Biochemist: The target is a protein kinase domain-containing protein from Saliceae, with this sequence: MSTNMEWLRLKKLGQGTYGTVYLAMSTFTEELYFAVKNANLEDSSTLQKEMRIFQKFRGANEVVKCYGCCVSNEGGAMKYNLLLEYAPMGSLLNLMRDCGGRIPESHVRKYTKMLLRGLSCIDNNGHVHCDLKPANILVFPREVDGLSDVQLKIADFGPG

The starting minibinder is: MAKKKKKDEEEEEEIREEIKEAIDKLFDKLDELFGDDDDFDPELLEFLEKKFKKAKKAAEKGGGNNPEIRIIIQILSVLIQLFEFYDPKGK

Folding the sequences together gives this model.
């Protein structure tokens, strides 16, 4: 159990392939939110591999940031926790469904460039398996020249 | 037994042709979007062309379980889904 990673679990965000994903808030840093992938420690080898992959790419804007990991004791069960950047806008799948039918050409061009940059970065680091689909591409807010925009980030490096 | 193996080979050949067609369709869309676009990073185009050529060559050899082909199929799936929400002309 890590006391440096004291945080409050706020709600379940979903069920991942190798664990449950929660929204969490730091108790030491005001208003700091992150996503936590949580699994039984004895079954966490996939999450531990994913942690190492995220660390390889922490300089890439097109890959979800990883804040680290910790082990927690939850009701007598030891859990592995992978702490990740929280995407308040959800996934590319959500964005595509919310647009109702058409995305402007300029947005398609930007999104394609972002995805290709992320994939190129991943490919340059060897044969990394990723579960690449719109649901595993997360949407983050960003500002460009004072205008609202988005940054797409690749988020799931499950087993191959 | 021979019929079952022949049926599996016909299904694998169909998958290979679908992959080649999808790659060609995607490349046409990329050329439409980024053709003479001076702002597009030429290193990304070169990366993509190289990957598509490798995937097409692997598909021709019947490498359906090849990890390179699986990654490219995932890339194609994401980009094609994104392009379904983009229609530059009303056809």
């Amino acid at each position: 159990m890590s006391t440096n990673m004291e945080w409050l679990r706020l709600k379940k965000l979903g069920q991942g392939t190798y664990g449950t994903v929660y929204l969490a808030m730091s108790t030491f840093t005001e208003e700091l939110y992150f996503a936590v992938k949580n699994a039984n420690l004895e079954d966490s080898s996939t999450l531990q591999k994913e942690m190492r992959i995220f660390q390889k790419f922490r300089g890439a804007n097109e890959v979800v940031k990883c804040y680290g990991c910790c082990v927690s004791n939850e009701g007598g069960a030891m859990k592995y926790n992978l702490l990740l950047e929280y995407a308040p806008m959800g996934s590319l799948l959500n964005l595509m469904r919310d647009c109702g039918g058409r995305i402007p050409e300029s947005h398609v061009r930007k999104y394609t460039k972002m995805l290709l940059r992320g994939l190129s970065c991943i490919d340059n680091n060897g044969h990394v398996h990723c579960d690449l689909k719109p649901a595993n591409i997360l949407v983050f807010p960003r500002e460009v020249d004072g205008l609202s925009d988005v940054q797409l980030k690749i988020a799931d490096f499950g087993p191959g | 037994m021979a019929k079952k193996k022949k049926k599996d080979e016909e299904e694998e050949e169909e998958i290979r042709e679908e992959i080649k067609e999808a790659i060609d369709k995607l490349f046409d869309k990329l050329d439409e979007l980024f053709g003479d676009d001076d702002d597009f990073d030429p290193e990304l185009l070169e990366f993509l062309e190289k990957k598509f050529k490798k995937a097409k060559k692997a598909a021709e050899k019947g490498g359906g379980n090849n990890p390179e082909i699986r990654i490219i199929i995932q890339i194609l799936s994401v980009l094609i889904q994104l392009f379904e929400f983009y229609d530059p002309k009303g056809k």

Structural biologist: Every structure here is computed, and each effect on binding reflects a prediction model's judgment of the interface, not a measurement.

Biochemist: What does K89D do? The binder's Lys89 sits in a loop, with no lasting target contact.

Structural biologist: Predicted binding is unchanged, so the starting design remains the template. Asp89 makes no lasting contact either, which probably explains why reversing the charge matters so little.

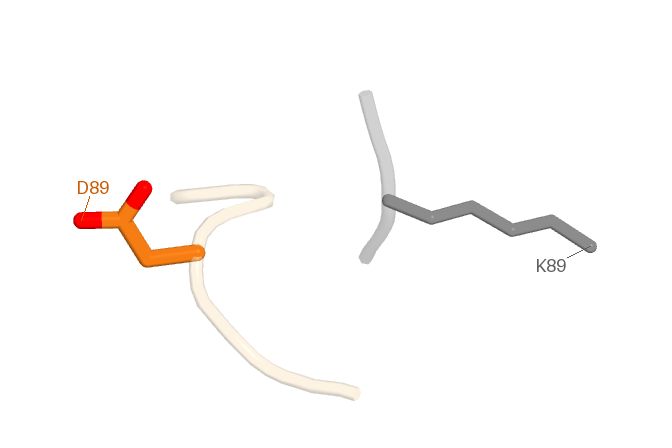
K89D, with no target residue near enough to draw; close-ups show old side chains in gray, new ones in orange and target residues in blue. The close-ups each come from a single predicted structure, whose polar contacts are dashed; the text counts only contacts that most of the models share.

Biochemist: And Q81E? Gln81, in the binder's third helix, rests against the target's Pro134.

Structural biologist: It scores level with the template and is not kept. Glu81 meets the same proline, suggesting that this contact depends more on shape than on charge.

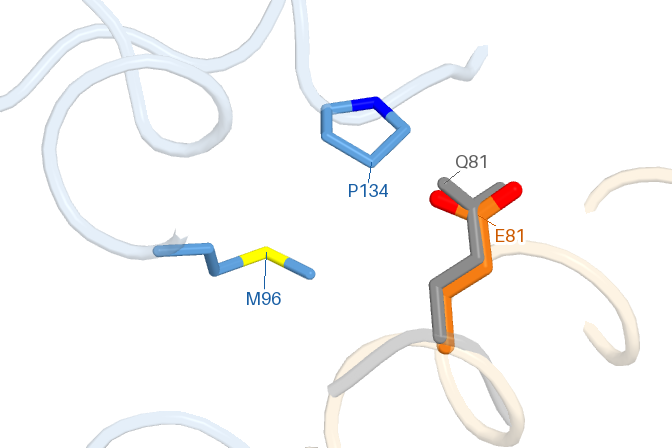
Q81E beside the target's Met96 and Pro134.

Biochemist: What about F85Y? Phe85, further along that helix, touches the target's Met96, Gly101 and Ile103, and their backbones link Phe85 and Ile103 through a hydrogen bond.

Structural biologist: Again, predicted binding is unchanged and the template stays. Tyr85 preserves all those interactions, and its hydroxyl appears to add nothing.

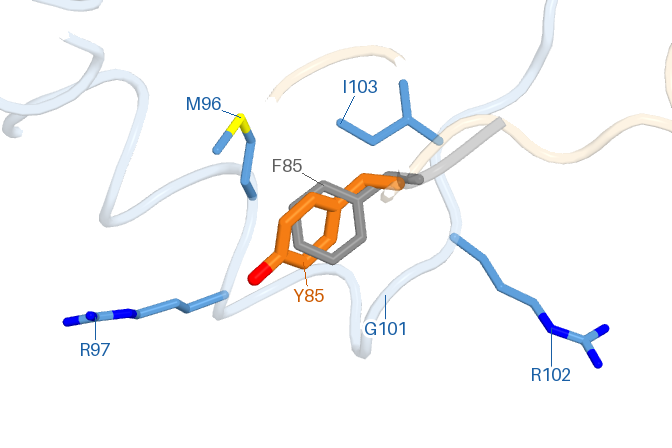
F85Y with the target's Met96, Gly101 and Ile103.

Biochemist: Take F34M+L79T. Phe34, in the first helix, lies against the target's Arg109, Thr112 and Lys113, while Leu79, in the third, touches Thr112.

Structural biologist: This candidate underperforms in silico and is dropped. The model cannot place it reliably, so its contacts are unknown. Losing an aromatic ring or introducing a small polar residue could each loosen the packing, but I cannot separate them.

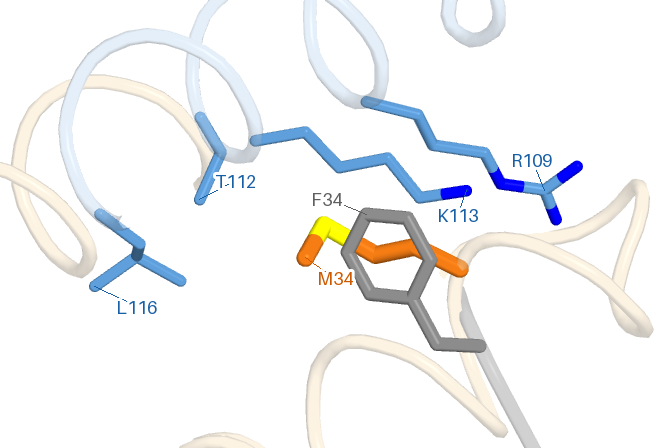
F34M near the target's Arg109, Thr112 and Lys113.

Biochemist: How about D38E+V78T? The binder's loop residue Asp38 has no stable contact, and Val78, in the third helix, meets the target's Leu132, Lys133 and Ile137.

Structural biologist: Predicted binding is improved, making this the new template. Glu38 still has no stable partner, while Thr78 now lies against Pro134. The binder's Leu33 adds packing with Arg109 and Phe83 with Thr112, though Leu82 loses Val108. Threonine may suit this loop of the target by offering valine's shape with more polarity, but neither mutation can be credited alone.

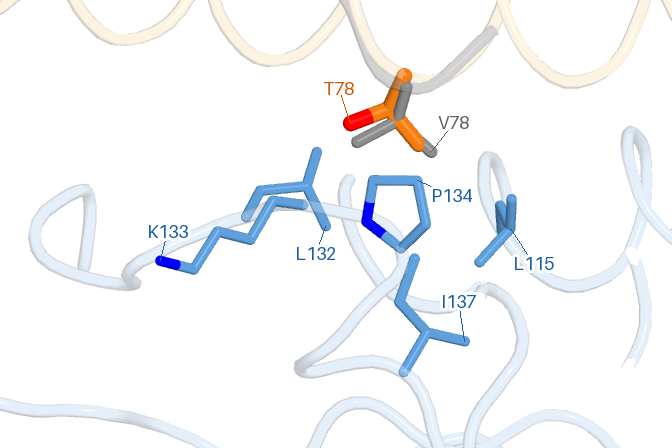
V78T with the target's Leu132, Lys133, Pro134 and Ile137.

Biochemist: What happens with F34H, at the ring that contacts the target's Arg109, Thr112 and Lys113?

Structural biologist: The candidate is much less likely to bind, by the model, and has no dependable placement. We keep Phe34. Arginine and lysine have long hydrocarbon stems, which phenylalanine probably covers better than the smaller, more polar histidine.

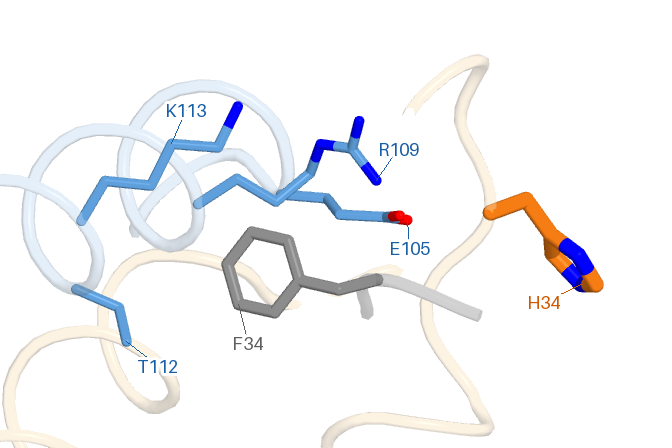
F34H, overlaid on the earlier design's pose, near the target's Arg109, Thr112 and Lys113.

Biochemist: And E9G? The binder's Glu9, early in the first helix, does not consistently touch the target.

Structural biologist: It scores about the same, leaving the template in place. Gly9 makes no regular contact either. Glycine tends to destabilize helices, but apparently that matters little this far from the interface.

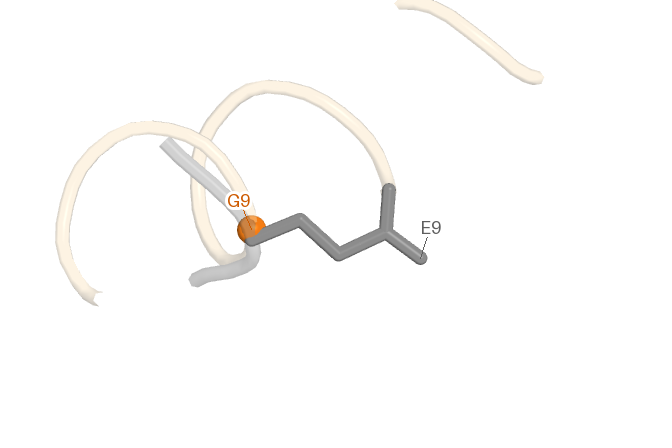
E9G, with no target residue close enough to draw.

Biochemist: What about L44A? Leu44, in the binder's second helix, leans on the target's Leu116.

Structural biologist: That candidate is predicted to bind more weakly, so Leu44 stays. Ala44 still reaches Leu116, but a methyl group presumably buries much less of that hydrophobic side chain.

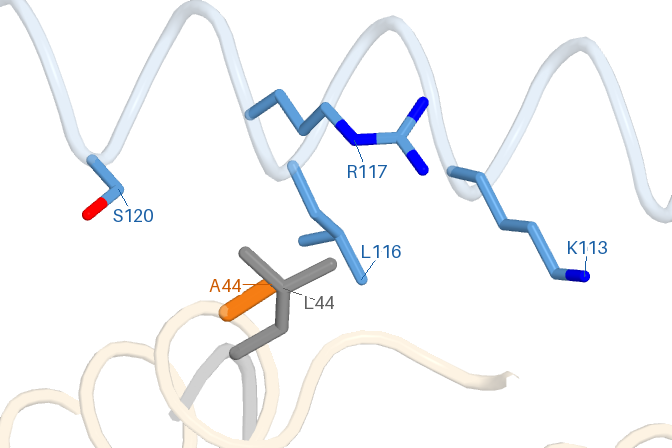
L44A near the target's Leu116 and Arg117.

Biochemist: Consider L79F. In the present template, Leu79 only grazes the target's Thr112, Leu115 and Leu116.

Structural biologist: It outperforms the template in silico and replaces it. Phe79 settles against those residues and reaches Leu119 too, although the binder's Phe83 loses Thr112. The larger ring likely fills hydrophobic space along the target helix that leucine leaves open.

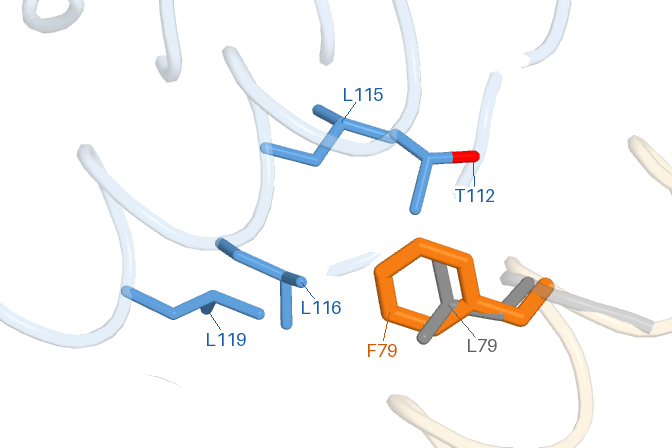
L79F with the target's Thr112, Leu115, Leu116 and Leu119.

Biochemist: What does L33N do? Leu33, in the first helix, rests on the target's Glu105, and its backbone hydrogen-bonds to Arg109.

Structural biologist: Predicted binding is sharply reduced, and the model finds no convincing arrangement, so we retain leucine. Asparagine could offer the same backbone bond, which points instead to lost nonpolar packing or a less stable helix.

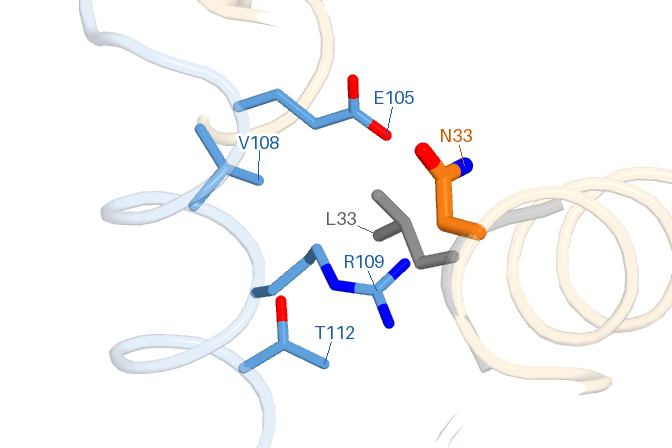
L33N near the target's Glu105 and Arg109.

Biochemist: And F85T? Phe85 still contacts the target's Met96, Gly101 and Ile103, with the backbone bond to Ile103.

Structural biologist: This one is predicted to bind more tightly and becomes the template. Thr85 keeps all those interactions. Elsewhere, the binder's Phe47 gains contact with Leu116, Lys51 lies against Asp123, and Gln74 hydrogen-bonds to Asp131. Since phenylalanine and tyrosine perform alike here, a smaller residue may let the binder seat better overall.

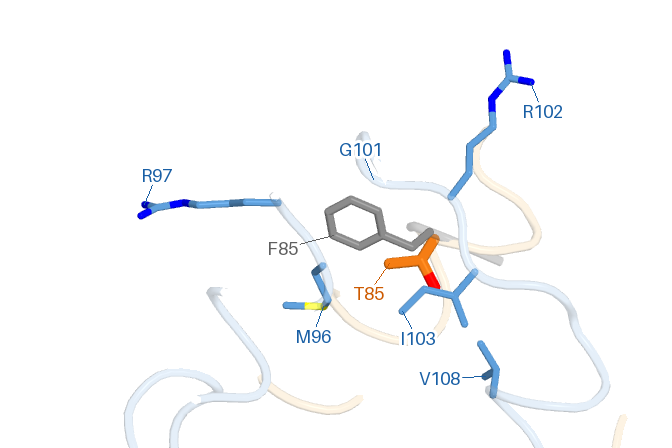
F85T beside the target's Met96, Gly101 and Ile103.

Biochemist: How does F79I+Y86W fare? Phe79 covers the target's Thr112, Leu115, Leu116 and Leu119, while Tyr86, ending the third helix, touches Glu105 and Val108.

Structural biologist: It scores far below the template and is set aside, with no trustworthy model of the complex. Isoleucine may underfill the space at position 79, or tryptophan may crowd position 86; either or both could be responsible.

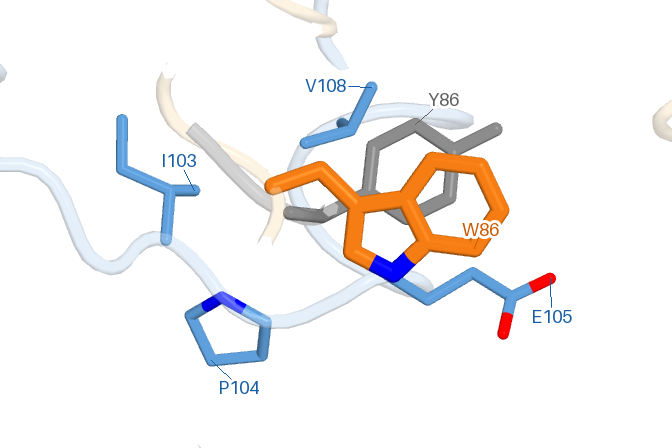
Y86W near the target's Glu105 and Val108.

Biochemist: What about Y86R alone, replacing the ring that meets the target's Glu105 and Val108?

Structural biologist: Predicted binding is reduced, so Tyr86 remains. Arg86 touches both residues but forms no salt bridge with Glu105. The binder's Leu33 gains packing with Arg109 and Asp87 a backbone bond with Ile103, while Phe47 loses Leu116. Tyrosine's ring may simply fit here better than a flexible, charged chain.

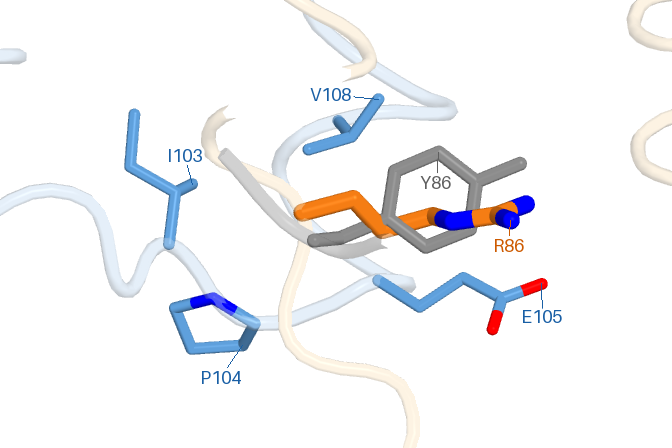
Y86R with the target's Glu105 and Val108.

Biochemist: And D31V? Asp31, in the binder's first helix, has no persistent target contact.

Structural biologist: By the model, this candidate is far less likely to bind, and it is discarded. Val31 has no persistent contact either, yet the binder's Phe47 loses Leu116, Phe83 loses Thr112, and Gln74 loses its bond to Asp131. Local contacts do not explain this; perhaps valine disturbs the helix and shifts the binding face.

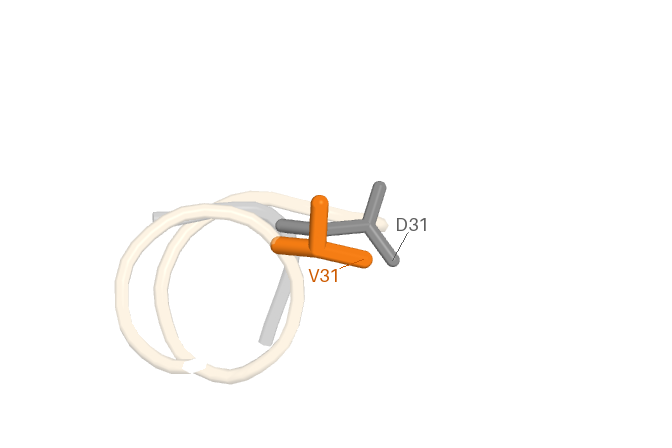
D31V, with no target residue within drawing range.

Biochemist: What about F47Y+F79L? Phe47, in the second helix, contacts the target's Leu116, Leu119, Ser120 and Asp123; Phe79 contacts Thr112, Leu115, Leu116 and Leu119.

Structural biologist: It underperforms badly in silico, so the template holds. Tyr47 gains a hydrogen bond to Asp123 and keeps its other partners except Leu116. Leu79 merely brushes Thr112, Leu115 and Leu116. Undoing the favorable L79F probably contributes, but the effect of tyrosine alone is unknown.

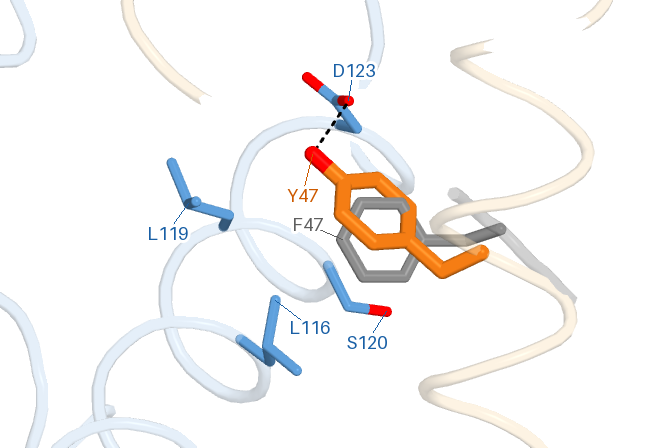
F47Y with the target's Leu116, Leu119, Ser120 and Asp123.

Biochemist: Which design comes out best overall?

Structural biologist: The one carrying D38E+V78T+L79F+F85T. It scores far above the starting design, with a confidently predicted interface. Its sequence is: MAKKKKKDEEEEEEIREEIKEAIDKLFDKLDELFGDDEDFDPELLEFLEKKFKKAKKAAEKGGGNNPEIRIIIQILSTFIQLFETYDPKGK

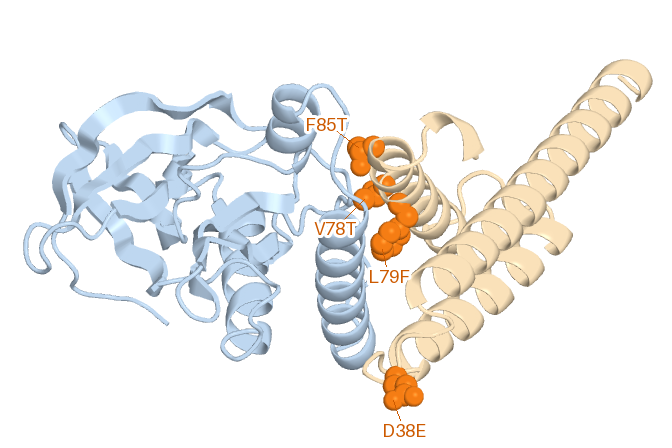
The final complex, with the target in pale blue, the binder in pale orange and the side chains that differ from the start as orange spheres.

Biochemist: So what does this target want from a binder?

Structural biologist: The predictions favor broad nonpolar coverage of the target helix from Glu105 to Asp123. The binder's Phe79 fills the patch around Thr112, Leu115, Leu116 and Leu119, with Phe40, Leu44, Phe47, Leu48 and Ile75 alongside. Leu33 and Phe34 lie against the stretch from Glu105 to Lys113, and Leu82, Phe83 and Tyr86 surround Val108.

At the target's loops, the model favors compact threonine at binder position 85, retaining the backbone bond to Ile103, and accepts threonine at 78 near Pro134. Polar links complete the modelled interface: the binder's Asp37 to Lys113, Lys51 to Asp123, and Gln74 to Asp131, though none is tested by mutation.

The predictions argue against smaller polar residues at binder positions 33 and 34, shrinking 44 or 79, and arginine at 86. They also disfavor valine at 31, even though that position makes no lasting contact with the target.